The surface this antibody covers is a patch of helices and connecting loops on a DNA-binding protein from Enterobacterales, where basic and acidic side chains lie beside hydrophobic ones. The binder is an Fv, the paired variable domains of a heavy and a light chain. Every structure and binding change here comes from a computer prediction, and none is measured.

Target: MISRKSDWHPADIIAALRKRGTTLAAISRQAGLSSSTLANALSRPWPKGEKIIADFLGVAPSEIWPSRYFHPETGELLERKIRDKTNN

Starting design: VH: QVQLVQSGAEVKKPGASVKVSCKAFGYSFDSNFIHWVRQAPGQGLEWVGWIYPLIALTNYAQKFQGRVTMTRDTSISTAYMELSRLRSDDTAVYYCARNLYGRLAFAIWGQGTMVTVSS VL: DIQMTQSPSSVSASVGDRVTIACRASESITKGLNWYQQRPGKAPQLLIYAASSLQSGVPSRFSGSGSGTDFTLTINSLQPEDFATYYCQQGYEVPFTFGGGTKLEIK

Backbone model:
């Protein structure tokens, strides 16, 4: 039986970023996005935004959002494609 | 393989500035925090701040606010720490360090840069 | 800021002894406690992270325990290379803070 971990609660993600000395808004602006854009990764799947947040938290995105990375029935790792339209 | 290599020792007068470099090898520089930690002679360790190189976002310990600036040049995988308005109690070895993947623990350290501030 | 208090500040021991070093946080840091070894003239080296997880390449005679505010580093059967200074560090929240250090000396 594969033990499934739940996705992090958005409040826990926000708190963890604060404990590391930053905020979603600060990261978003510094990454060249609007201040609210990175927060979209909290509410819906967005592989690129997930990776940015995960880098700041120092964990794999699959640890923060297991439901987005693992098949709910088999536990198999799902393929996640990052659409890279930028060179920066 | 994975390593951080720092610039050489510096001797400065009070009131001057110093800029220490930290060059990264063997990993993706952009996506890994660089922390700066200092150690005065015979004393303990003190965290100065971090930089996230991809976007140059920083956080500094309050003690250093207004005097420290952390920057990087991603094209040469190098981070910098500049400390201004030096005083004698800034005399210390300054380390750069990278945290362990997935933890706030400093797994990779540079060799240290001695900064001596004397009149 | 979270203050880290380390004890003792120094300890004398012989090769083969068991040594225990304590670290206390001023408020709960859950398991966000790391241990470092520093030999004279060298950079610190990570021994233990997340209170009890052994860093790759560190001998199994080193172990860590604790959660919340009280933490312990234990060195079983001291070896000559273990005579160094040891630091705890909280990696729970900025500013990251270190204990004052424990110097382990040969008796």
């Amino acid at each position: 039986m594969i033990s499934r971990k739940s996705d992090w609660h958005p409040a826990d993600i926000i708190a963890a970023l604060r404990k590391r000395g930053t905020t979603l808004a600060a990261i978003s602006r510094q990454a060249g996005l609007s201040s609210s854009t990175l927060a979209n990764a909290l509410s819906r799947p967005w592989p690129k935004g997930e990776k940015i947040i995960a880098d700041f938290l120092g964990v794999a995105p699959s640890e923060i959002w297991p439901s987005r990375y693992f098949h709910p029935e088999t536990g198999e790792l799902l393929e996640r494609k990052i659409r890279d339209k930028t060179n920066n | 393989q994975v390593q951080l290599v720092q610039s050489g020792a510096e001797v400065k007068k009070p009131g001057a500035s110093v800029k220490v470099s930290c060059k990264a090898f063997g990993y993706s520089f952009d996506s890994n925090f660089i922390h700066w930690v200092r150690q005065a002679p015979g004393q303990g360790l003190e965290w100065v701040g971090w930089i996230y190189p991809l976007i140059a976002l920083t956080n500094y310990a309050q003690k250093f606010q207004g005097r420290v600036t952390m920057t990087r040049d991603t094209s040469i995988s190098t981070a910098y720490m500049e400390l201004s308005r030096l005083r004698s109690d800034d005399t210390a070895v300054y380390y750069c360090a990278r945290n362990l993947y997935g933890r706030l623990a400093f797994a990779i350290w540079g060799q240290g840069t001695m900064v001596t501030v004397s009149s | 800021d979270i203050q880290m208090t380390q004890s003792p500040s120094s300890v004398s021991a012989s090769v083969g002894d068991r040594v225990t070093i304590a670290c206390r946080a001023s408020e709960s840091i859950t398991k966000g406690l790391n241990w470092y070894q520093q030999r004279p003239g060298k950079a610190p080296q990570l021994l233990i992270y997340a209170a009890s997880s052994l860093q790759s390449g560190v001998p199994s005679r080193f172990s860590g325990s604790g959660s919340g505010t009280d933490f312990t580093l234990t060195i079983n059967s001291l070896q000559p290379e273990d005579f160094a200074t040891y630091y705890c560090q909280q990696g729970y929240e900025v500013p990251f803070t270190f204990g004052g250090g424990t110097k382990l000396e040969i008796k």

Residues are numbered sequentially along each chain, without an antibody numbering scheme. At the start, the heavy chain's CDR-H2 loop lies against target Gln30, Asp55 and Phe56, while the light chain's CDR-L3 meets target Lys19, Arg20 and Gly21. Each variant carries one swap and is compared with the template, the best design so far.

Relative to the starting design, is the light G32R variant a tighter or a looser binder?

Prediction: Neither; modelled affinity is about the same. Light Gly32, in CDR-L1, has no steady contact with the target. Arginine brings a positive charge near target Arg20 without finding a bonding partner, and the template stays as it is.

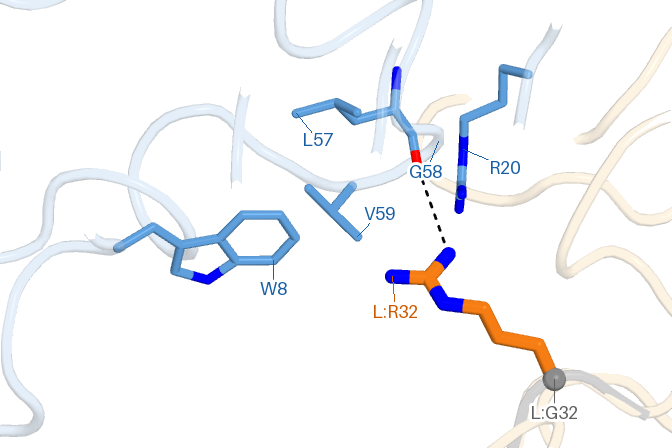
Light G32R near target Arg20, Leu57 and Gly58, with the old binder laid onto the new pose, the old residue gray, the new one orange and target residues blue. The close-ups each come from a single predicted structure, whose polar contacts are dashed; the discussion ignores those that don't recur across predictions.

Would the antibody bind better or worse after light V94W?

Prediction: Far worse. Light Val94, in CDR-L3, makes a backbone-to-backbone hydrogen bond with target Lys19 and rests against target Arg20 and Gly21. With tryptophan, no reliable bound pose emerges. The big ring probably cannot fit where the backbones come so close.

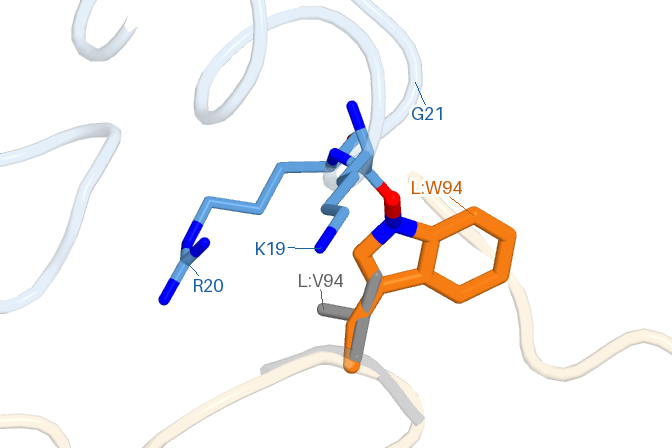
Light V94W beside target Lys19, Arg20 and Gly21, with the old binder overlaid on the new pose.

Is light G91D likely to harm binding?

Prediction: No, it is likely to help a great deal. Light Gly91, in CDR-L3, has no lasting target contact. The aspartate just grazes target Arg20, and heavy Leu104 now settles against target Gly58. Attraction to the arginine may contribute, though so light a touch hardly explains the size of the gain. This variant becomes the template.

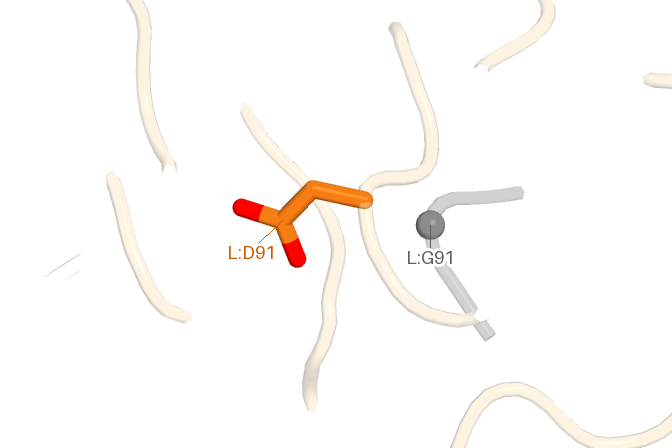
Light G91D, with no target residue close enough to be drawn.

Does heavy S31D give a better binder, a worse one or an equivalent one?

Prediction: A worse binder. Heavy Ser31, in CDR-H1, hydrogen-bonds to target Lys51. Aspartate turns that into a salt bridge, and heavy Gly102 gains a backbone hydrogen bond with target Val59. But the new charge also sits near target Asp55, and that repulsion may outweigh both gains.

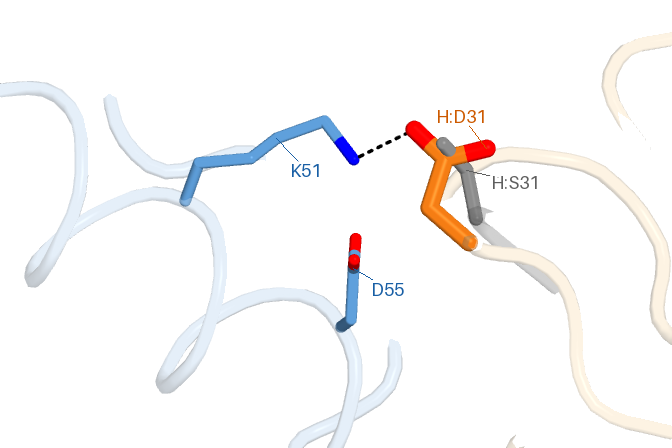
Heavy S31D with target Lys51 and Asp55.

Would you expect heavy Y52M to help the antibody engage the target?

Prediction: No, it should hinder engagement severely. Heavy Tyr52, in CDR-H2, hydrogen-bonds to target Asp55 and lies against both that residue and target Phe56. Methionine offers neither a ring nor a hydroxyl, which may be why this variant cannot be placed on the target with confidence.

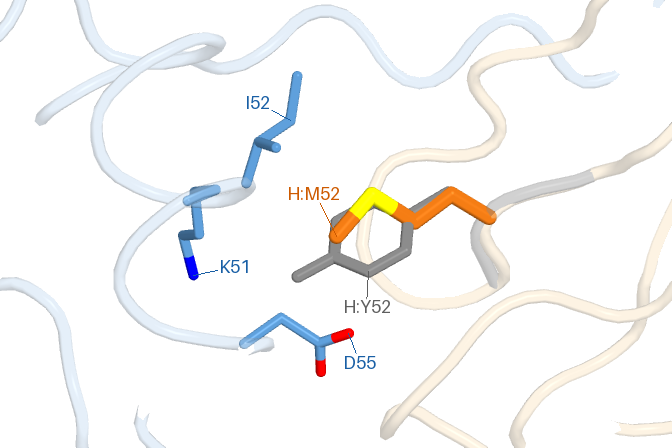
Heavy Y52M near target Lys51, Ile52 and Asp55, with the old binder overlaid on the new pose.

Is the light E93A variant a tighter or a looser binder than the template?

Prediction: Neither; the expected affinity is similar. Light Glu93, in CDR-L3, leans on target Lys19, and alanine keeps that contact. The negative charge appears dispensable here, but with nothing gained, the template keeps its glutamate.

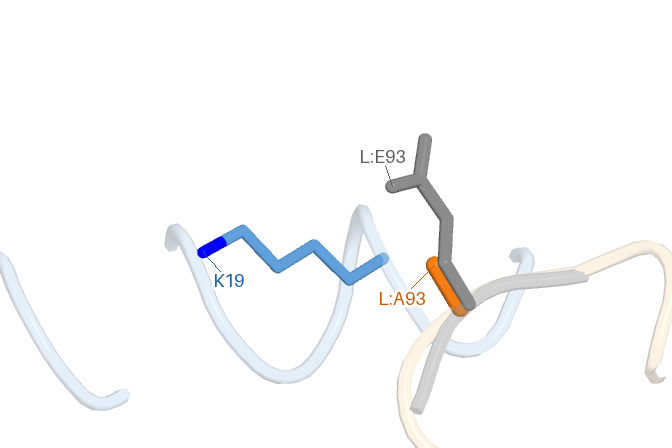
Light E93A beside target Lys19.

Would binding be better or worse after heavy F33A?

Prediction: Much worse. Heavy Phe33, in CDR-H1, presses against target Asp55 and Phe56, whereas alanine makes no steady contact. Removing the ring presumably leaves a gap over the same residues that heavy Tyr52 covers.

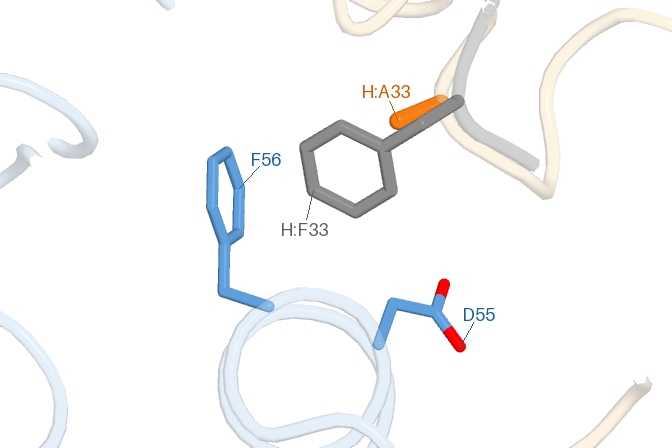
Heavy F33A with target Asp55 and Phe56.

Is heavy Y52L likely to be harmful?

Prediction: Yes, likely very harmful. Where tyrosine holds target Asp55 and Phe56, leucine yields no trustworthy pose. As with methionine, being hydrophobic seems too little to replace a flat ring tipped with a hydrogen-bond donor.

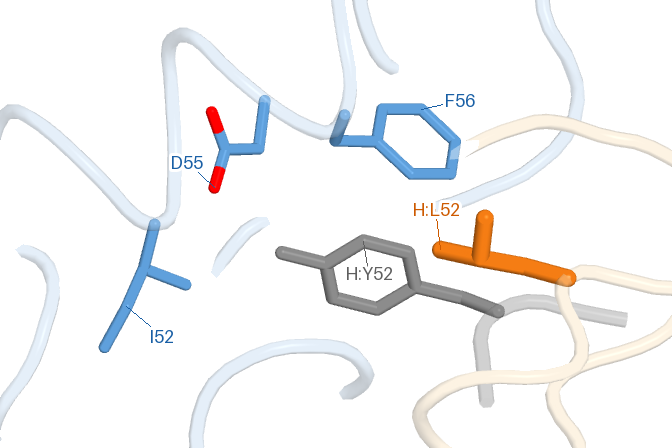
Heavy Y52L near target Ile52, Asp55 and Phe56.

How does heavy Y52H rate: better, worse or equivalent?

Prediction: A worse binder. Histidine still touches target Phe56, and heavy Ile55 picks up a contact there too, but tyrosine's hydrogen bond and packing with target Asp55 are gone. The loss is smaller than with methionine or leucine, suggesting that an aromatic ring does part of the job and reaching the aspartate adds to it.

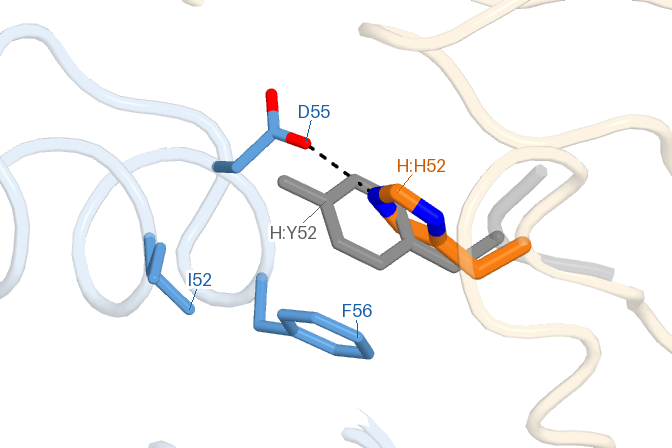
Heavy Y52H with target Ile52, Asp55 and Phe56.

Should heavy R103D help the antibody engage?

Prediction: No, it should be a major hindrance. Heavy Arg103, in CDR-H3, shares a backbone hydrogen bond with target Gly58, and aspartate keeps it, so the contacts do not explain the drop. One possibility is that a negative charge is unwelcome on the side of the site that holds target Glu63.

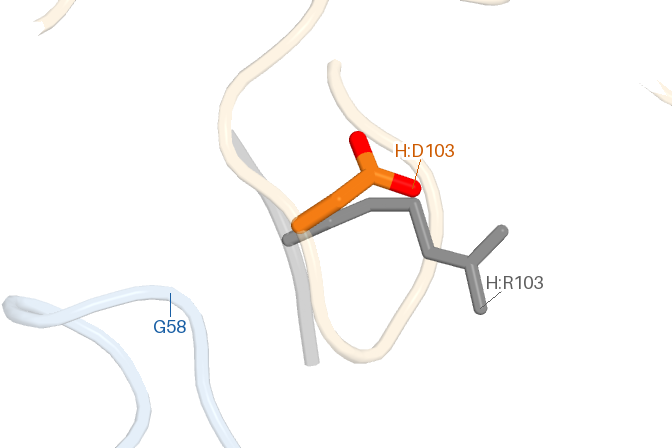
Heavy R103D beside target Gly58.

Compared with the template, does the light V94D variant bind more tightly or more loosely?

Prediction: Far more loosely. Valine's fit against target Lys19, Arg20 and Gly21 again gives way to an uncertain pose, even though aspartate complements the nearby positive charges. Taken with the tryptophan result, this suggests a spot suited to a compact, nonpolar side chain.

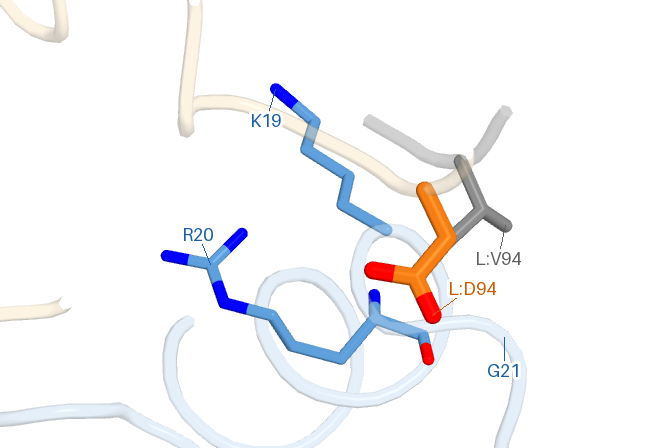
Light V94D with target Lys19, Arg20 and Gly21.

Would the antibody bind better or worse with light E93D?

Prediction: Worse. Both glutamate and aspartate rest on target Lys19, so the contacts offer no explanation. Since alanine is tolerated, lost length alone is an unlikely cause; a charge held closer to the backbone may disturb the loop.

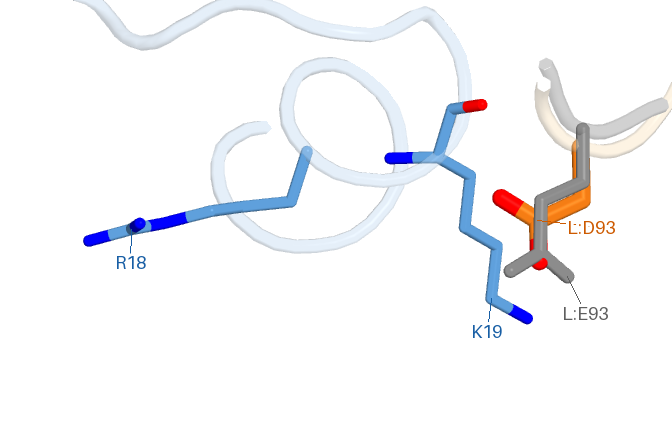
Light E93D near target Arg18 and Lys19.

Is heavy S31Y likely to hurt binding?

Prediction: Yes, it likely does. Tyrosine lies against target Lys51 but gives up serine's hydrogen bond to it. The CDR-H3 backbone also trades hydrogen bonds, losing the one from heavy Arg103 to target Gly58 and gaining one from heavy Gly102 to target Val59. With aspartate also unfavorable, a small, neutral, polar residue seems to suit heavy position 31.

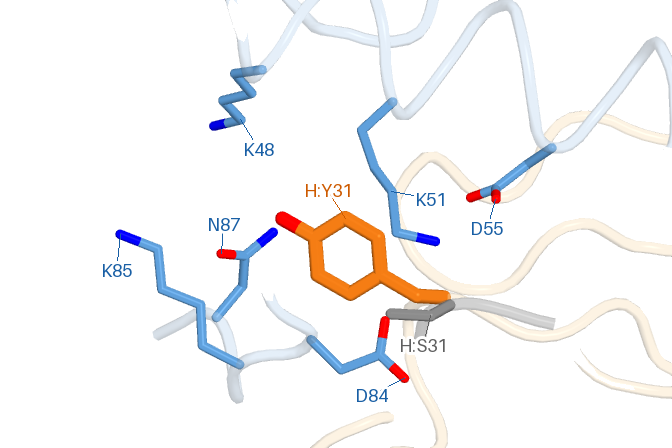
Heavy S31Y with target residues including Lys48, Lys51 and Asp55.

On the current template, is light G32R better, worse or equivalent?

Prediction: A better binder. Where glycine makes no steady contact, arginine now hydrogen-bonds to the backbone of target Leu57 and lies along target Arg20, despite their like charges. CDR-H3 makes the same trade of backbone bonds as with heavy S31Y, so that trade alone is unlikely to be the cause.

Only light Asp91 distinguishes this from the earlier, neutral G32R variant. Its negative charge plausibly helps the two arginines sit together. Light G32R joins G91D in the template.

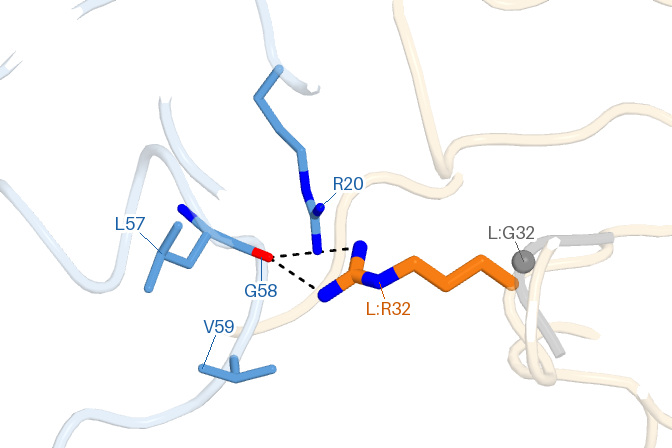
Light G32R with target Arg20, Leu57, Gly58 and Val59.

Would you expect light E93Q to improve engagement?

Prediction: No, engagement seems unaffected. Glutamine touches target Lys19 as glutamate does, while light Phe96 loses its contact with target Arg20. Once again the charge looks optional, and the template is unchanged.

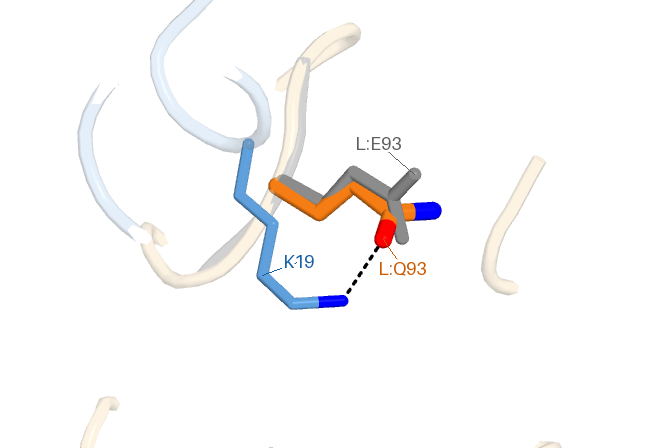
Light E93Q beside target Lys19.

Is the heavy L57F variant tighter or looser than the template?

Prediction: Tighter. Heavy Leu57, in CDR-H2, sits against target Ile27, Gln30 and Phe56. Phenylalanine keeps the latter two and reaches target Thr22 in place of Ile27. Nearby, heavy Trp50 gains packing against target Arg20 but loses its hydrogen bond to that residue's backbone and its contacts with target Gly21 and Phe56. The larger side chain at heavy position 57 may fill this partly hydrophobic surface well enough to repay those losses. The swap is carried forward.

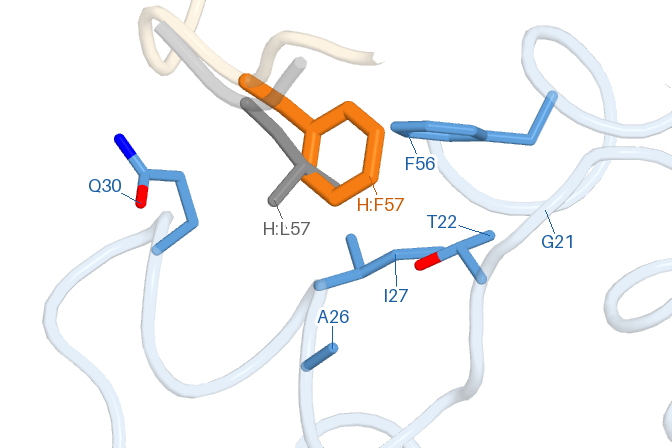
Heavy L57F among target Thr22, Ile27, Gln30 and Phe56.

Would the antibody bind better or worse after heavy F106M?

Prediction: Neither, it should be similar. At this CDR-H3 position, neither phenylalanine nor methionine keeps in contact with the target, which probably explains why one hydrophobic residue can stand in for the other. The template keeps phenylalanine.

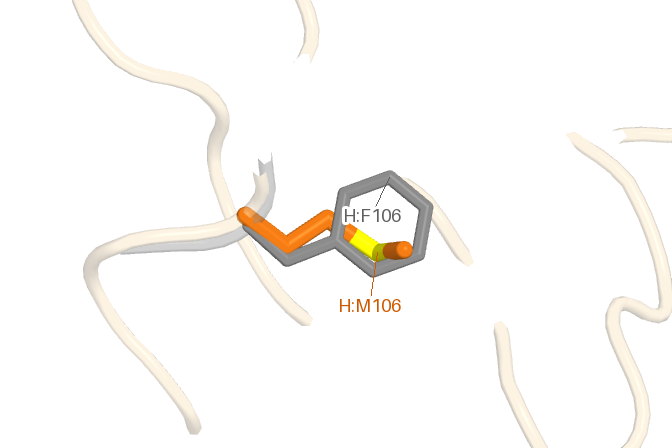
Heavy F106M, with no target residue near enough to be drawn.

The best design overall combines light G91D, light G32R and heavy L57F. It has a confidently modelled interface and is predicted to bind far better than the starting design.

Final design: VH: QVQLVQSGAEVKKPGASVKVSCKAFGYSFDSNFIHWVRQAPGQGLEWVGWIYPLIAFTNYAQKFQGRVTMTRDTSISTAYMELSRLRSDDTAVYYCARNLYGRLAFAIWGQGTMVTVSS VL: DIQMTQSPSSVSASVGDRVTIACRASESITKRLNWYQQRPGKAPQLLIYAASSLQSGVPSRFSGSGSGTDFTLTINSLQPEDFATYYCQQDYEVPFTFGGGTKLEIK

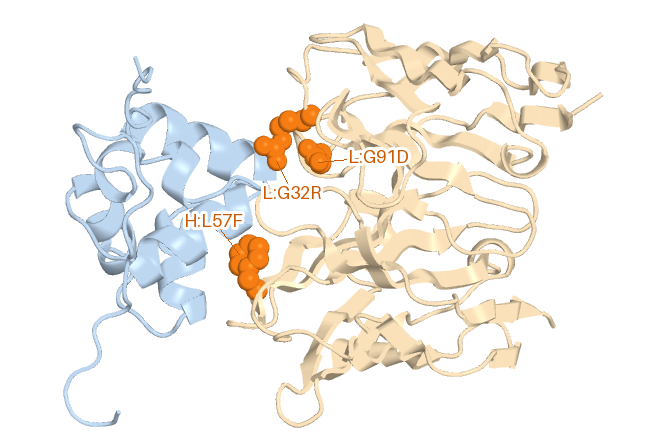
The whole final complex, with the target pale blue, the binder pale orange and the side chains that differ from the start as orange spheres.

For this target, the predictions favor a cluster of aromatic rings around its Asp55 and Phe56: phenylalanine at heavy positions 33 and 57, and tyrosine at heavy 52, where it can hydrogen-bond to the aspartate. Beside that cluster, they favor a small serine at heavy 31, facing target Lys51. They also favor keeping heavy Arg103, which forms a salt bridge with target Glu63 in the final model.

Around target Lys19 and Arg20, they favor a compact valine at light 94, whose backbone pairs with the target's, and an aspartate at light 91. With that aspartate present, they also favor an arginine at light 32, reaching the backbone of target Leu57. There is some freedom at light 93, which accepts alanine or glutamine, and at heavy 106, which accepts methionine.

The predictions argue against removing the rings at heavy 33 and 52, reversing the charge at heavy 103, or putting a bulky or acidic residue at light 94 or heavy 31. A nearby target lysine is not reason enough to choose aspartate: it lowers predicted binding at heavy 31, light 93 and light 94, and all three positions sit next to one.